The target is the late competence development ComFB family protein from Clostridiaceae.

Target sequence: MKVKNYMEDVVDNLIPVLLKEFTNICTCERCVADIKALALNNLKPKYVATVEGEVYTKVNELSVQFEADSISAIVDAINKVTKSPRHF

Starting minibinder sequence: DPKREALQQLRRLMRAFVRAADRLMRNMKKRGVELQQAQAVMRLVQRQFQRKLKNLADEFKAEGAGVTDAEANAIKDELDRRLDRVIAALAQ

Structure prediction before any mutation:
């Protein structure tokens, strides 16, 4: 059993979907990693105990709020990384 | 009553989606996200919330809760109406 920040799973699930809505961004591994890091640093962590390979995907009122907060943080991160990319 | 409880849960989830979308909309406005980008994000959110609501309604139907397609569609239509109003507020 491992302790994991649930918000990492939320952000990991949302980034690919959100990137498809933006056409002017770099999707290289560095830019995607920078987007994830910036988004997570602007989210309150939600640590949970998990078993190996388990992903928390149950839909409820709390998970809806976490998803909306994560979308906002990812959009902000995309805009920041797009203005100052660290690739090359 | 399984049907009444299932419909109540669908309506509670629908209201939670509306509150979350409203918060996201207000945050994007406050941060100056460009209007067309904000609208695109909100339409994506609308599609994602509709998919989640449909999936929960389908689960209740599979469990035999007695939720009809008409009842589930009415809640999904209300979600769209409320989300359209939230999205319209981006331009205001």
């Amino acid at each position: 059993m491992k302790v994991k920040n649930y918000m990492e799973d939320v952000v990991d699930n949302l980034i690919p979907v959100l990137l498809k809505e933006f056409t002017n961004i770099c999707t290289c591994e560095r830019c995607v990693a920078d987007i994830k890091a910036l988004a997570l640093n602007n989210l309150k962590p939600k640590y949970v105990a998990t078993v190996e390979g388990e992903v928390y995907t149950k839909v409820n009122e709390l998970s809806v709020q976490f998803e909306a907060d994560s979308i906002s943080a990812i959009v902000d991160a995309i805009n920041k990384v797009t203005k100052s990319p660290r690739h090359f | 009553d399984p049907k009444r409880e299932a419909l109540q849960q669908l309506r509670r989830l629908m209201r939670a989606f509306v509150r979350a979308a409203d918060r996201l909309m207000r945050n994007m406005k406050k941060r100056g996200v460009e209007l067309q980008q904000a609208q695109a994000v909100m339409r994506l959110v609308q599609r994602q919330f509709q998919r989640k609501l449909k999936n929960l309604a389908d689960e209740f139907k599979a469990e035999g809760a007695g939720v009809t397609d008409a009842e589930a569609n009415a809640i999904k239509d209300e979600l769209d109406r409320r989300l359209d109003r939230v999205i319209a507020a981006l331009a205001q």

All structures and outcomes described here are computed predictions, plausible but not checked by experiment.

The first candidate carries Lys52Val, in helix 2 of the binder, and ranks worse than the starting design. Lys52 rests against the target's Val59 and forms a salt bridge with its Glu67, whereas the valine variant cannot be placed on the target with confidence. Lysine offers both a long hydrocarbon stem and a charged tip, and the loss of reach or charge probably explains the result. The starting design remains the running best.

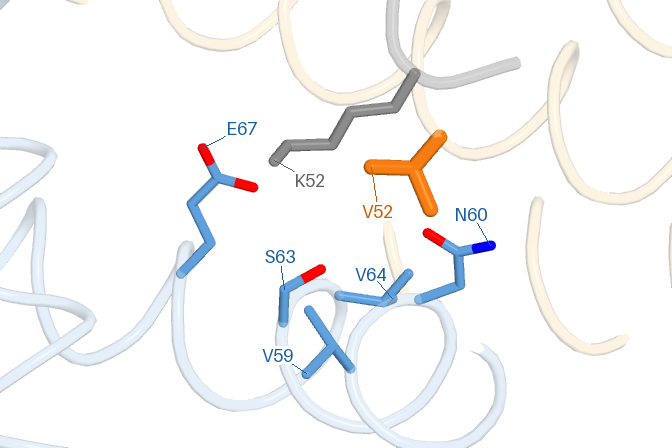
Lys52Val, with the old side chain in gray, the new one in orange, and target residues Val59, Asn60, Ser63, Val64 and Glu67 in blue. Each close-up shows one of several predicted models, with close polar atoms joined by dashes; the text goes by what most predictions agree on, which may be fewer bonds.

Phe49Ile, one turn earlier in the same helix, is predicted to be harmful. The phenylalanine ring lies against the target's Val64, and with isoleucine no reliable arrangement of the complex emerges. Both residues are nonpolar, which suggests that the size or flat shape of the ring matters here.

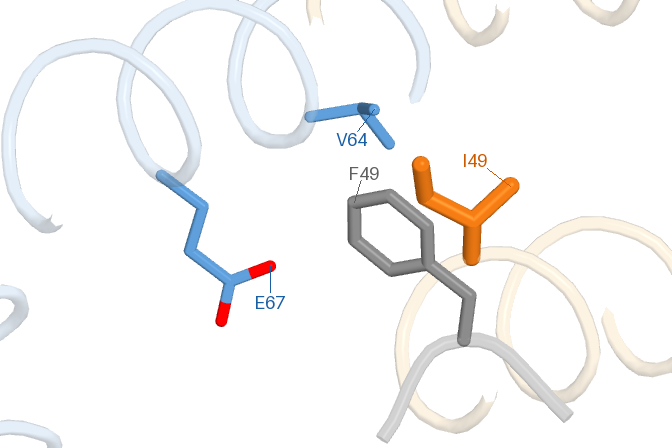
Phe49Ile beside target residues Val64 and Glu67.

In helix 1, Ala16Leu gives a poorer predicted binder. Ala16 touches the target's Glu61 and has only a methyl group for a side chain. Leucine may be too bulky or too greasy for a spot beside this acidic residue, although the variant's placement is too uncertain to show a clash.

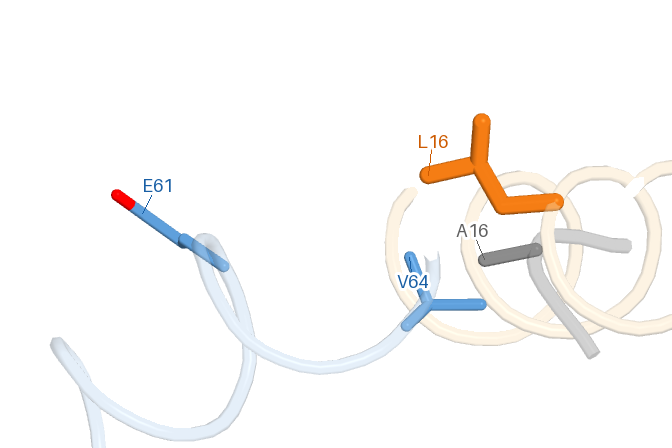
Ala16Leu with the target's Glu61 and Val64.

The candidate with Leu44Gly, in helix 2, ranks worse than the running best. Leu44 covers Val17, Leu18 and Glu21 on a target helix, and without it the binder has no well-defined position. Glycine removes the whole side chain and also tends to destabilize helices, so either effect could be responsible.

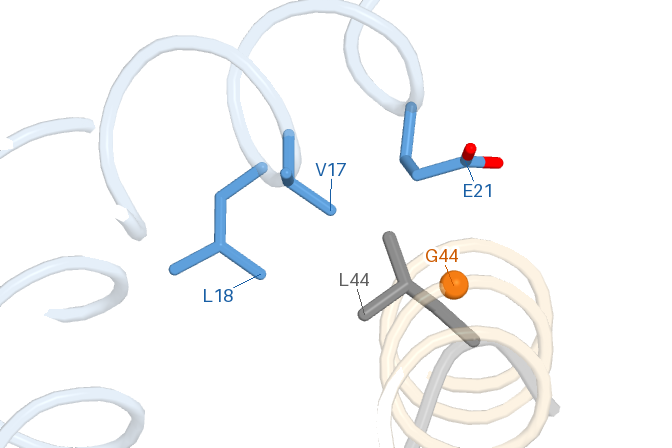
Leu44Gly opposite target residues Val17, Leu18 and Glu21.

Leu44Arg, at the same site, is also predicted to be harmful. In principle arginine could pair with the target's Glu21, but no dependable model of the complex supports this. A likely reading is that a charged group is a poor replacement for leucine against the target's nonpolar Val17 and Leu18.

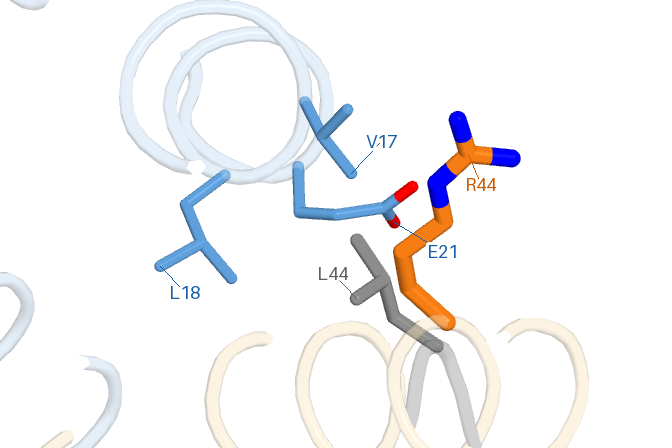
Leu44Arg with Val17, Leu18 and Glu21 of the target.

With Leu44Ser, the design ranks worse. The leucine's packing again gives way to an uncertain binding geometry, plausibly because serine is too small and polar to cover the patch. Glycine, arginine and serine differ widely from one another, but all lack leucine's large, wholly hydrophobic side chain.

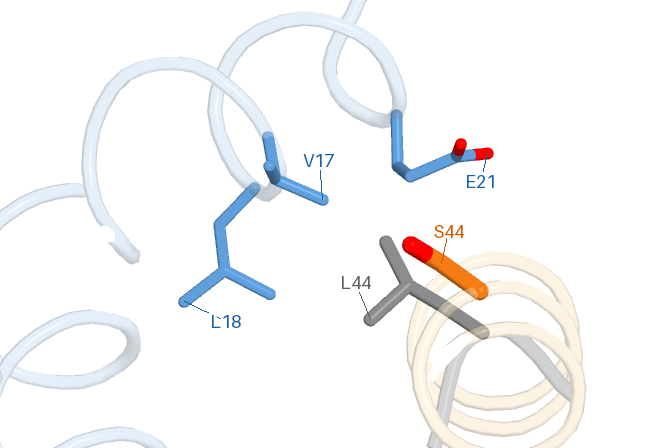
Leu44Ser facing the target's Val17, Leu18 and Glu21.

Val41Phe, also in helix 2, yields a poorer predicted binder. Val41 nestles against the target's Phe22 and Val75, while the contacts of the phenylalanine variant cannot be assigned reliably. Since the substitution keeps the position hydrophobic, the probable difficulty is that the ring needs more room than the site provides.

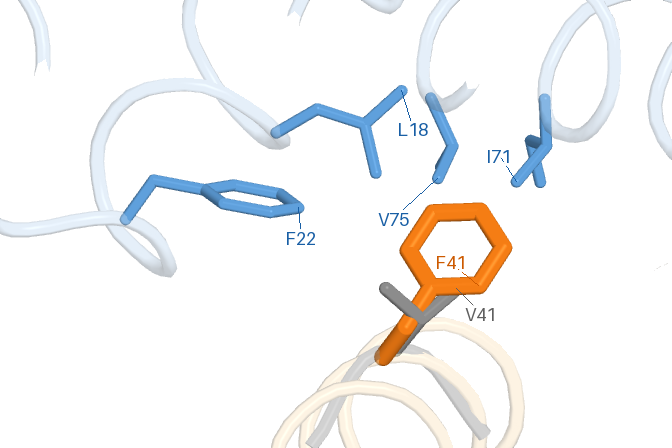
Val41Phe laid onto the earlier design's pose, with target residues Leu18, Phe22, Ile71 and Val75.

The substitution Lys52Ile ranks worse, so the starting design is still the running best. The original contacts with the target's Val59 and Glu67 give way to a complex whose geometry is in doubt. Isoleucine offers more nonpolar surface than valine, but neither can form a salt bridge, and both branch close to the backbone, which suits a helix less well. Either shortcoming could account for both results.

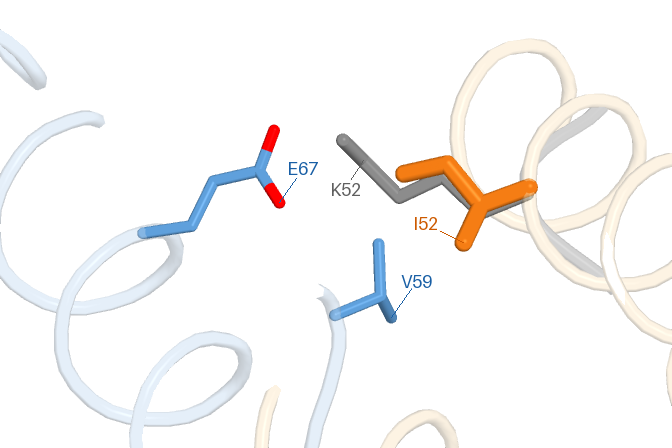
Lys52Ile superimposed on the earlier design's pose, near the target's Val59 and Glu67.

Ala40Ser, in helix 2, is predicted to be helpful. Alanine only grazes the target's Glu21, whereas serine makes a hydrogen bond to it. The gain plausibly comes from giving that acidic residue a polar partner while adding very little bulk. This candidate becomes the running best, and Ser40 is carried forward.

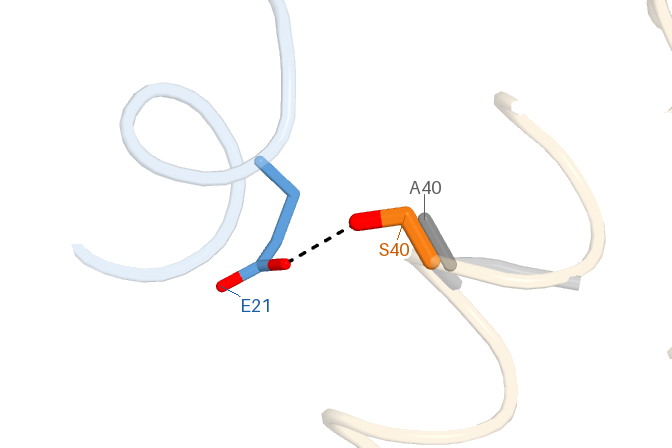
Ala40Ser next to target residue Glu21.

On this background, Arg31His in helix 1 ranks worse. In the running best, Arg31 lies against the target's Asp76 and forms a salt bridge with it. Histidine still reaches Asp76, but through a hydrogen bond alone. It is shorter and mostly uncharged at neutral pH, so it is probably a less effective partner for the carboxylate, and Arg31 stays.

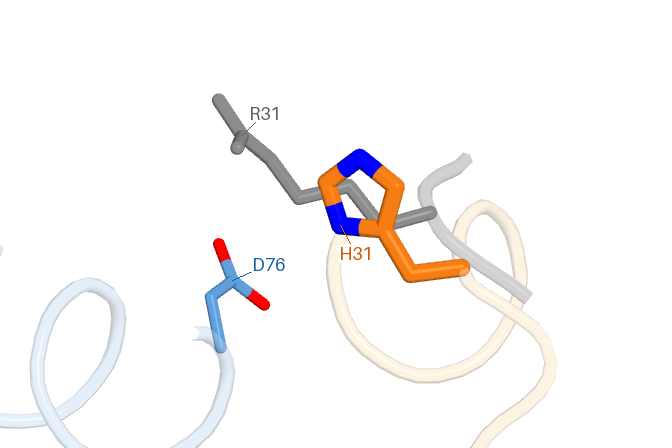
Arg31His beside the target's Asp76.

Leu44Thr produces a far poorer predicted binder than the running best. Where leucine sits on the target's Val17, Leu18 and Glu21, the threonine variant finds no convincing placement. Threonine is short and partly polar, so the result agrees with the other replacements in pointing to a need for hydrophobic coverage. The larger drop is relative to a different running best and does not establish that threonine is the poorest of them.

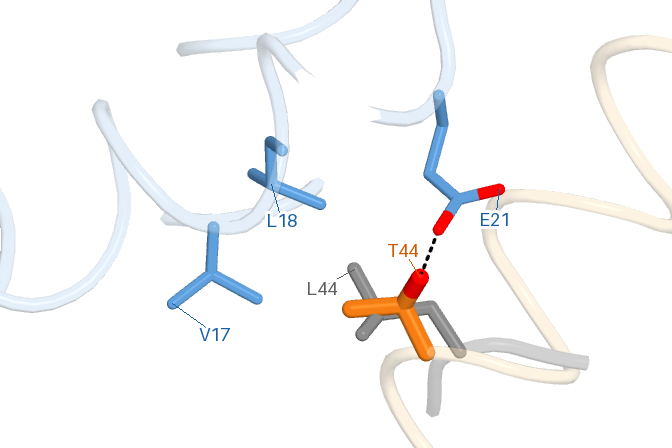
Leu44Thr with target residues Val17, Leu18 and Glu21.

The helix 1 substitution Leu24Met is predicted to be harmful. Leucine contacts the target's Ile71 and Ser72. Methionine keeps Ile71 but trades Ser72 for Ala68, a turn away along the target helix. The compact, branched leucine may fit this surface more closely than the flexible methionine, though the contacts alone do not settle the cause.

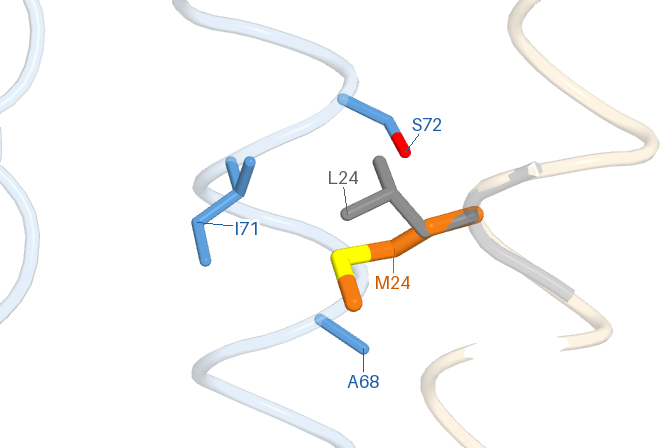
Leu24Met against the target's Ala68, Ile71 and Ser72.

At the neighboring position, Arg23Gln ranks worse. Arg23 is hydrogen-bonded to the target's Gln65 in the running best, and glutamine keeps that partner, so the direct contacts do not explain the difference. One possibility is the loss of positive charge near the target's Asp69, with which Arg23 forms a salt bridge in the starting design.

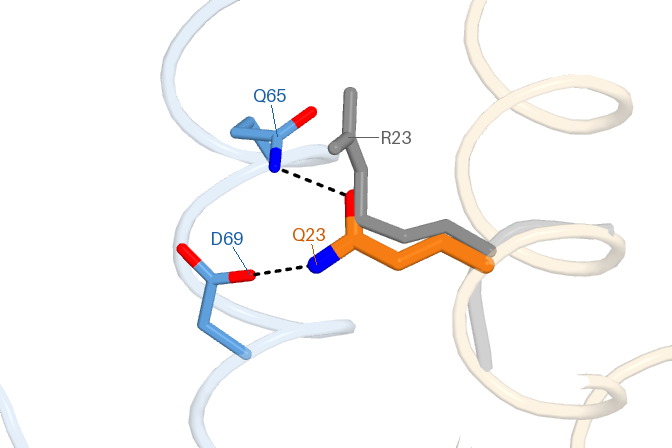
Arg23Gln near target residues Gln65 and Asp69.

Gln37Asn, in helix 2, gives a better predicted binder. Asparagine, shorter by one methylene group, preserves the contact with the target's Phe22 and adds a hydrogen bond to the backbone of Thr23 in the same loop. Elsewhere, the binder's Met28 comes to rest on the target's Val75, while Ser40 loses its hydrogen bond to the target's Glu21. The shorter amide appears better placed to meet the loop, although the new packing may contribute too. The running best now carries Asn37 and Ser40.

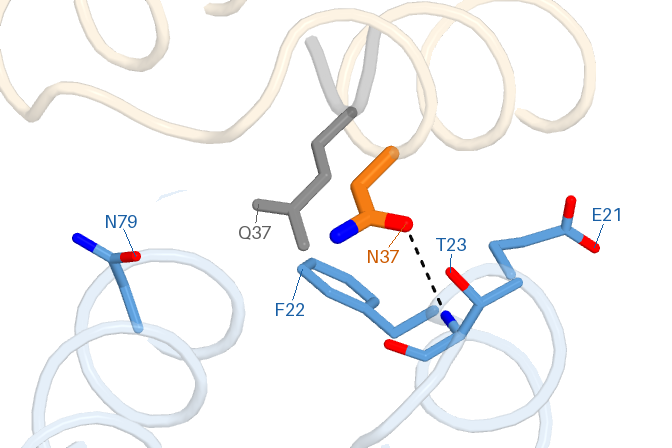
Gln37Asn among the target's Glu21, Phe22, Thr23 and Asn79.

Changing this residue again, with Asn37Leu, makes the design rank far worse. Leucine still touches the target's Phe22, but the hydrogen bond to the Thr23 backbone disappears. Because leucine and asparagine are similar in size, the comparison suggests that a well-positioned polar group matters more here than added hydrophobicity. Asn37 is retained.

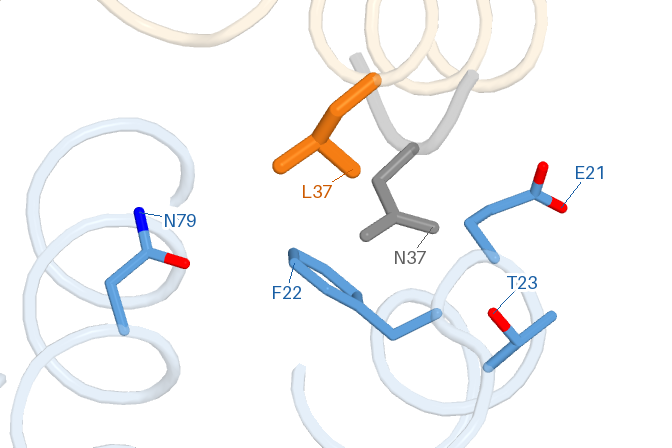
Asn37Leu with target residues Glu21, Phe22, Thr23 and Asn79.

Val41Lys is predicted to be very harmful. In the running best, Val41 fits against a hydrophobic cluster formed by the target's Leu18, Phe22 and Val75. The variant docks differently, with Lys41 against the target's Val64 instead. Burying a long, charged side chain in the original site is presumably costly. Taken with the phenylalanine result, this implies that position 41 needs to be both compact and nonpolar.

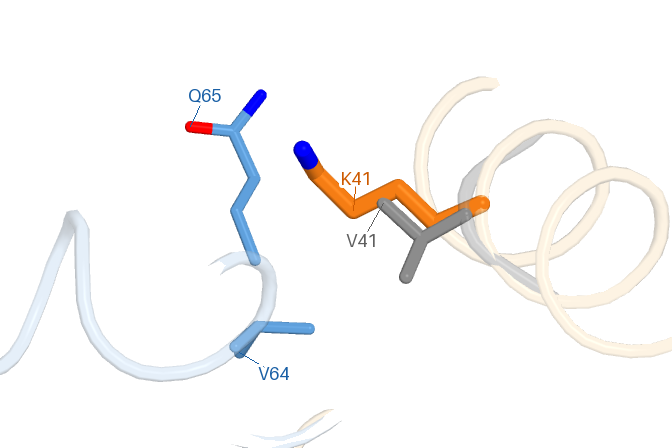
Val41Lys with the old binder laid onto the new pose, beside the target's Val64 and Gln65.

The candidate carrying Phe17Ser, in helix 1, ranks better. Phenylalanine presses on the target's Val64, which serine hardly reaches, so the explanation seems to lie elsewhere. The binder's Ala20 now meets the target's Val64 and Gln65, and its Gln48 gains a hydrogen bond to the target's Glu67, while its Leu13 loses contact with the target's Val59. Removing the ring may let both helices settle more favorably, in which case a sensible-looking hydrophobic contact was obstructing others. Ser17 joins Asn37 and Ser40 in the running best.

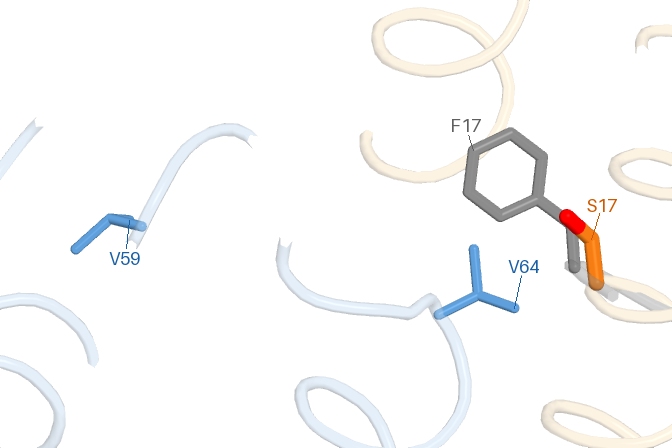
Phe17Ser near target residues Val59 and Val64.

Asn27Arg, further along helix 1, ranks about level with the running best. Asn27 makes hydrogen bonds to the target's Ser72 and Asp76, and arginine replaces them with a salt bridge to Asp76. The two arrangements seem to be of similar value, perhaps because the binder's Arg31 already supplies a positive charge there. The substitution is not carried forward.

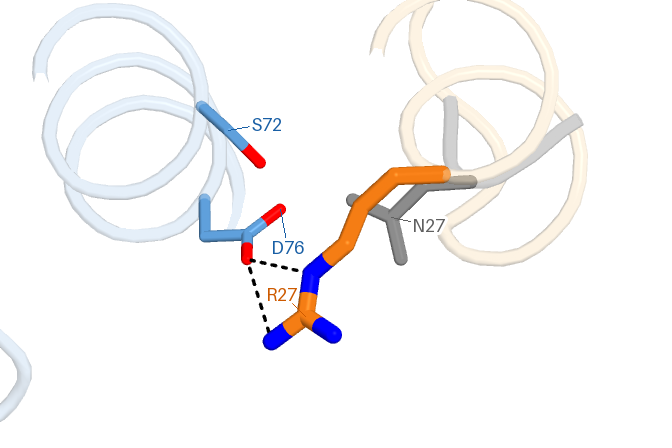
Asn27Arg facing the target's Ser72 and Asp76.

Lys76Met, in helix 3 of the binder, is predicted to be harmless but brings no gain. Neither side chain makes a consistent contact with the target, which probably explains why removing the charge has so little effect. The running best keeps its lysine.

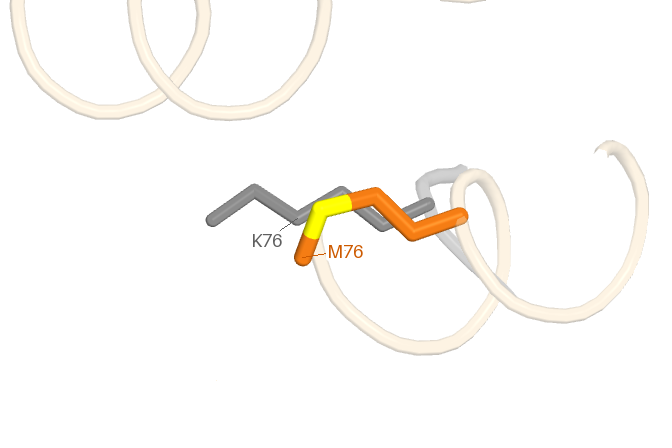
Lys76Met, with no target residue close enough to be drawn.

The best design overall combines Phe17Ser, Gln37Asn and Ala40Ser. It ranks far better than the starting design, and its interface is predicted with confidence.

Final sequence: DPKREALQQLRRLMRASVRAADRLMRNMKKRGVELQNAQSVMRLVQRQFQRKLKNLADEFKAEGAGVTDAEANAIKDELDRRLDRVIAALAQ

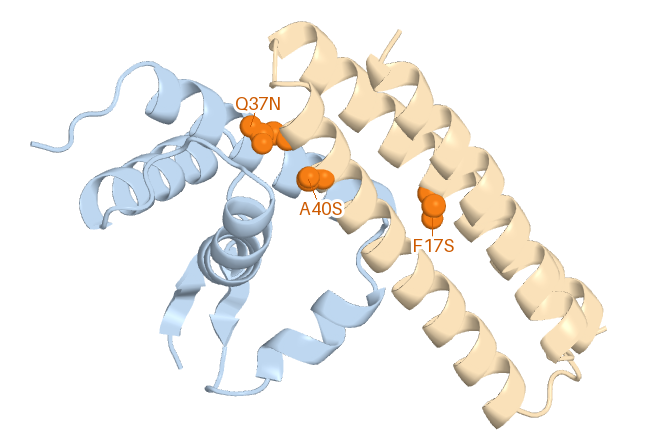
The whole final complex, with the target in pale blue, the binder in pale orange and the side chains that differ from the start as orange spheres.

Against this target, the predictions favor a binder whose first two helices present closely fitted hydrophobic side chains. Position 44 does best with leucine over the target's Val17 and Leu18, and position 41 with a compact valine against Leu18, Phe22 and Val75. Leucine is preferred to methionine at position 24, facing the target's Ile71 and Ser72, and Met28 adds contact with its Val75. Around the target's Val64, the favored combination is an aromatic ring at binder position 49 with small residues at 16 and 17, which seems to leave room for Ala20 to approach.

Around this core, the predictions favor polar groups of suitable length and charge. Lys52 and Arg31 pair with the target's Glu67 and Asp76 respectively, and Arg23 bonds to its Gln65, each outranking the replacements tried. Position 37 favors a short amide that reaches the target's Thr23 backbone. Serine is preferred to alanine at position 40, beside the target's Glu21, although its hydrogen bond does not persist in the final design. The binder's Arg47 and Gln48 also engage Glu21 and Glu67 respectively, but neither is tested by substitution, while position 27 accepts either asparagine or arginine.

The changes expected to weaken binding are small, polar or charged residues at 44, bulk or charge at 41, large hydrophobic residues at 16 and 17, loss of the ring at 49, a nonpolar residue at 37, and removal of the positive side chains at 23, 31 and 52.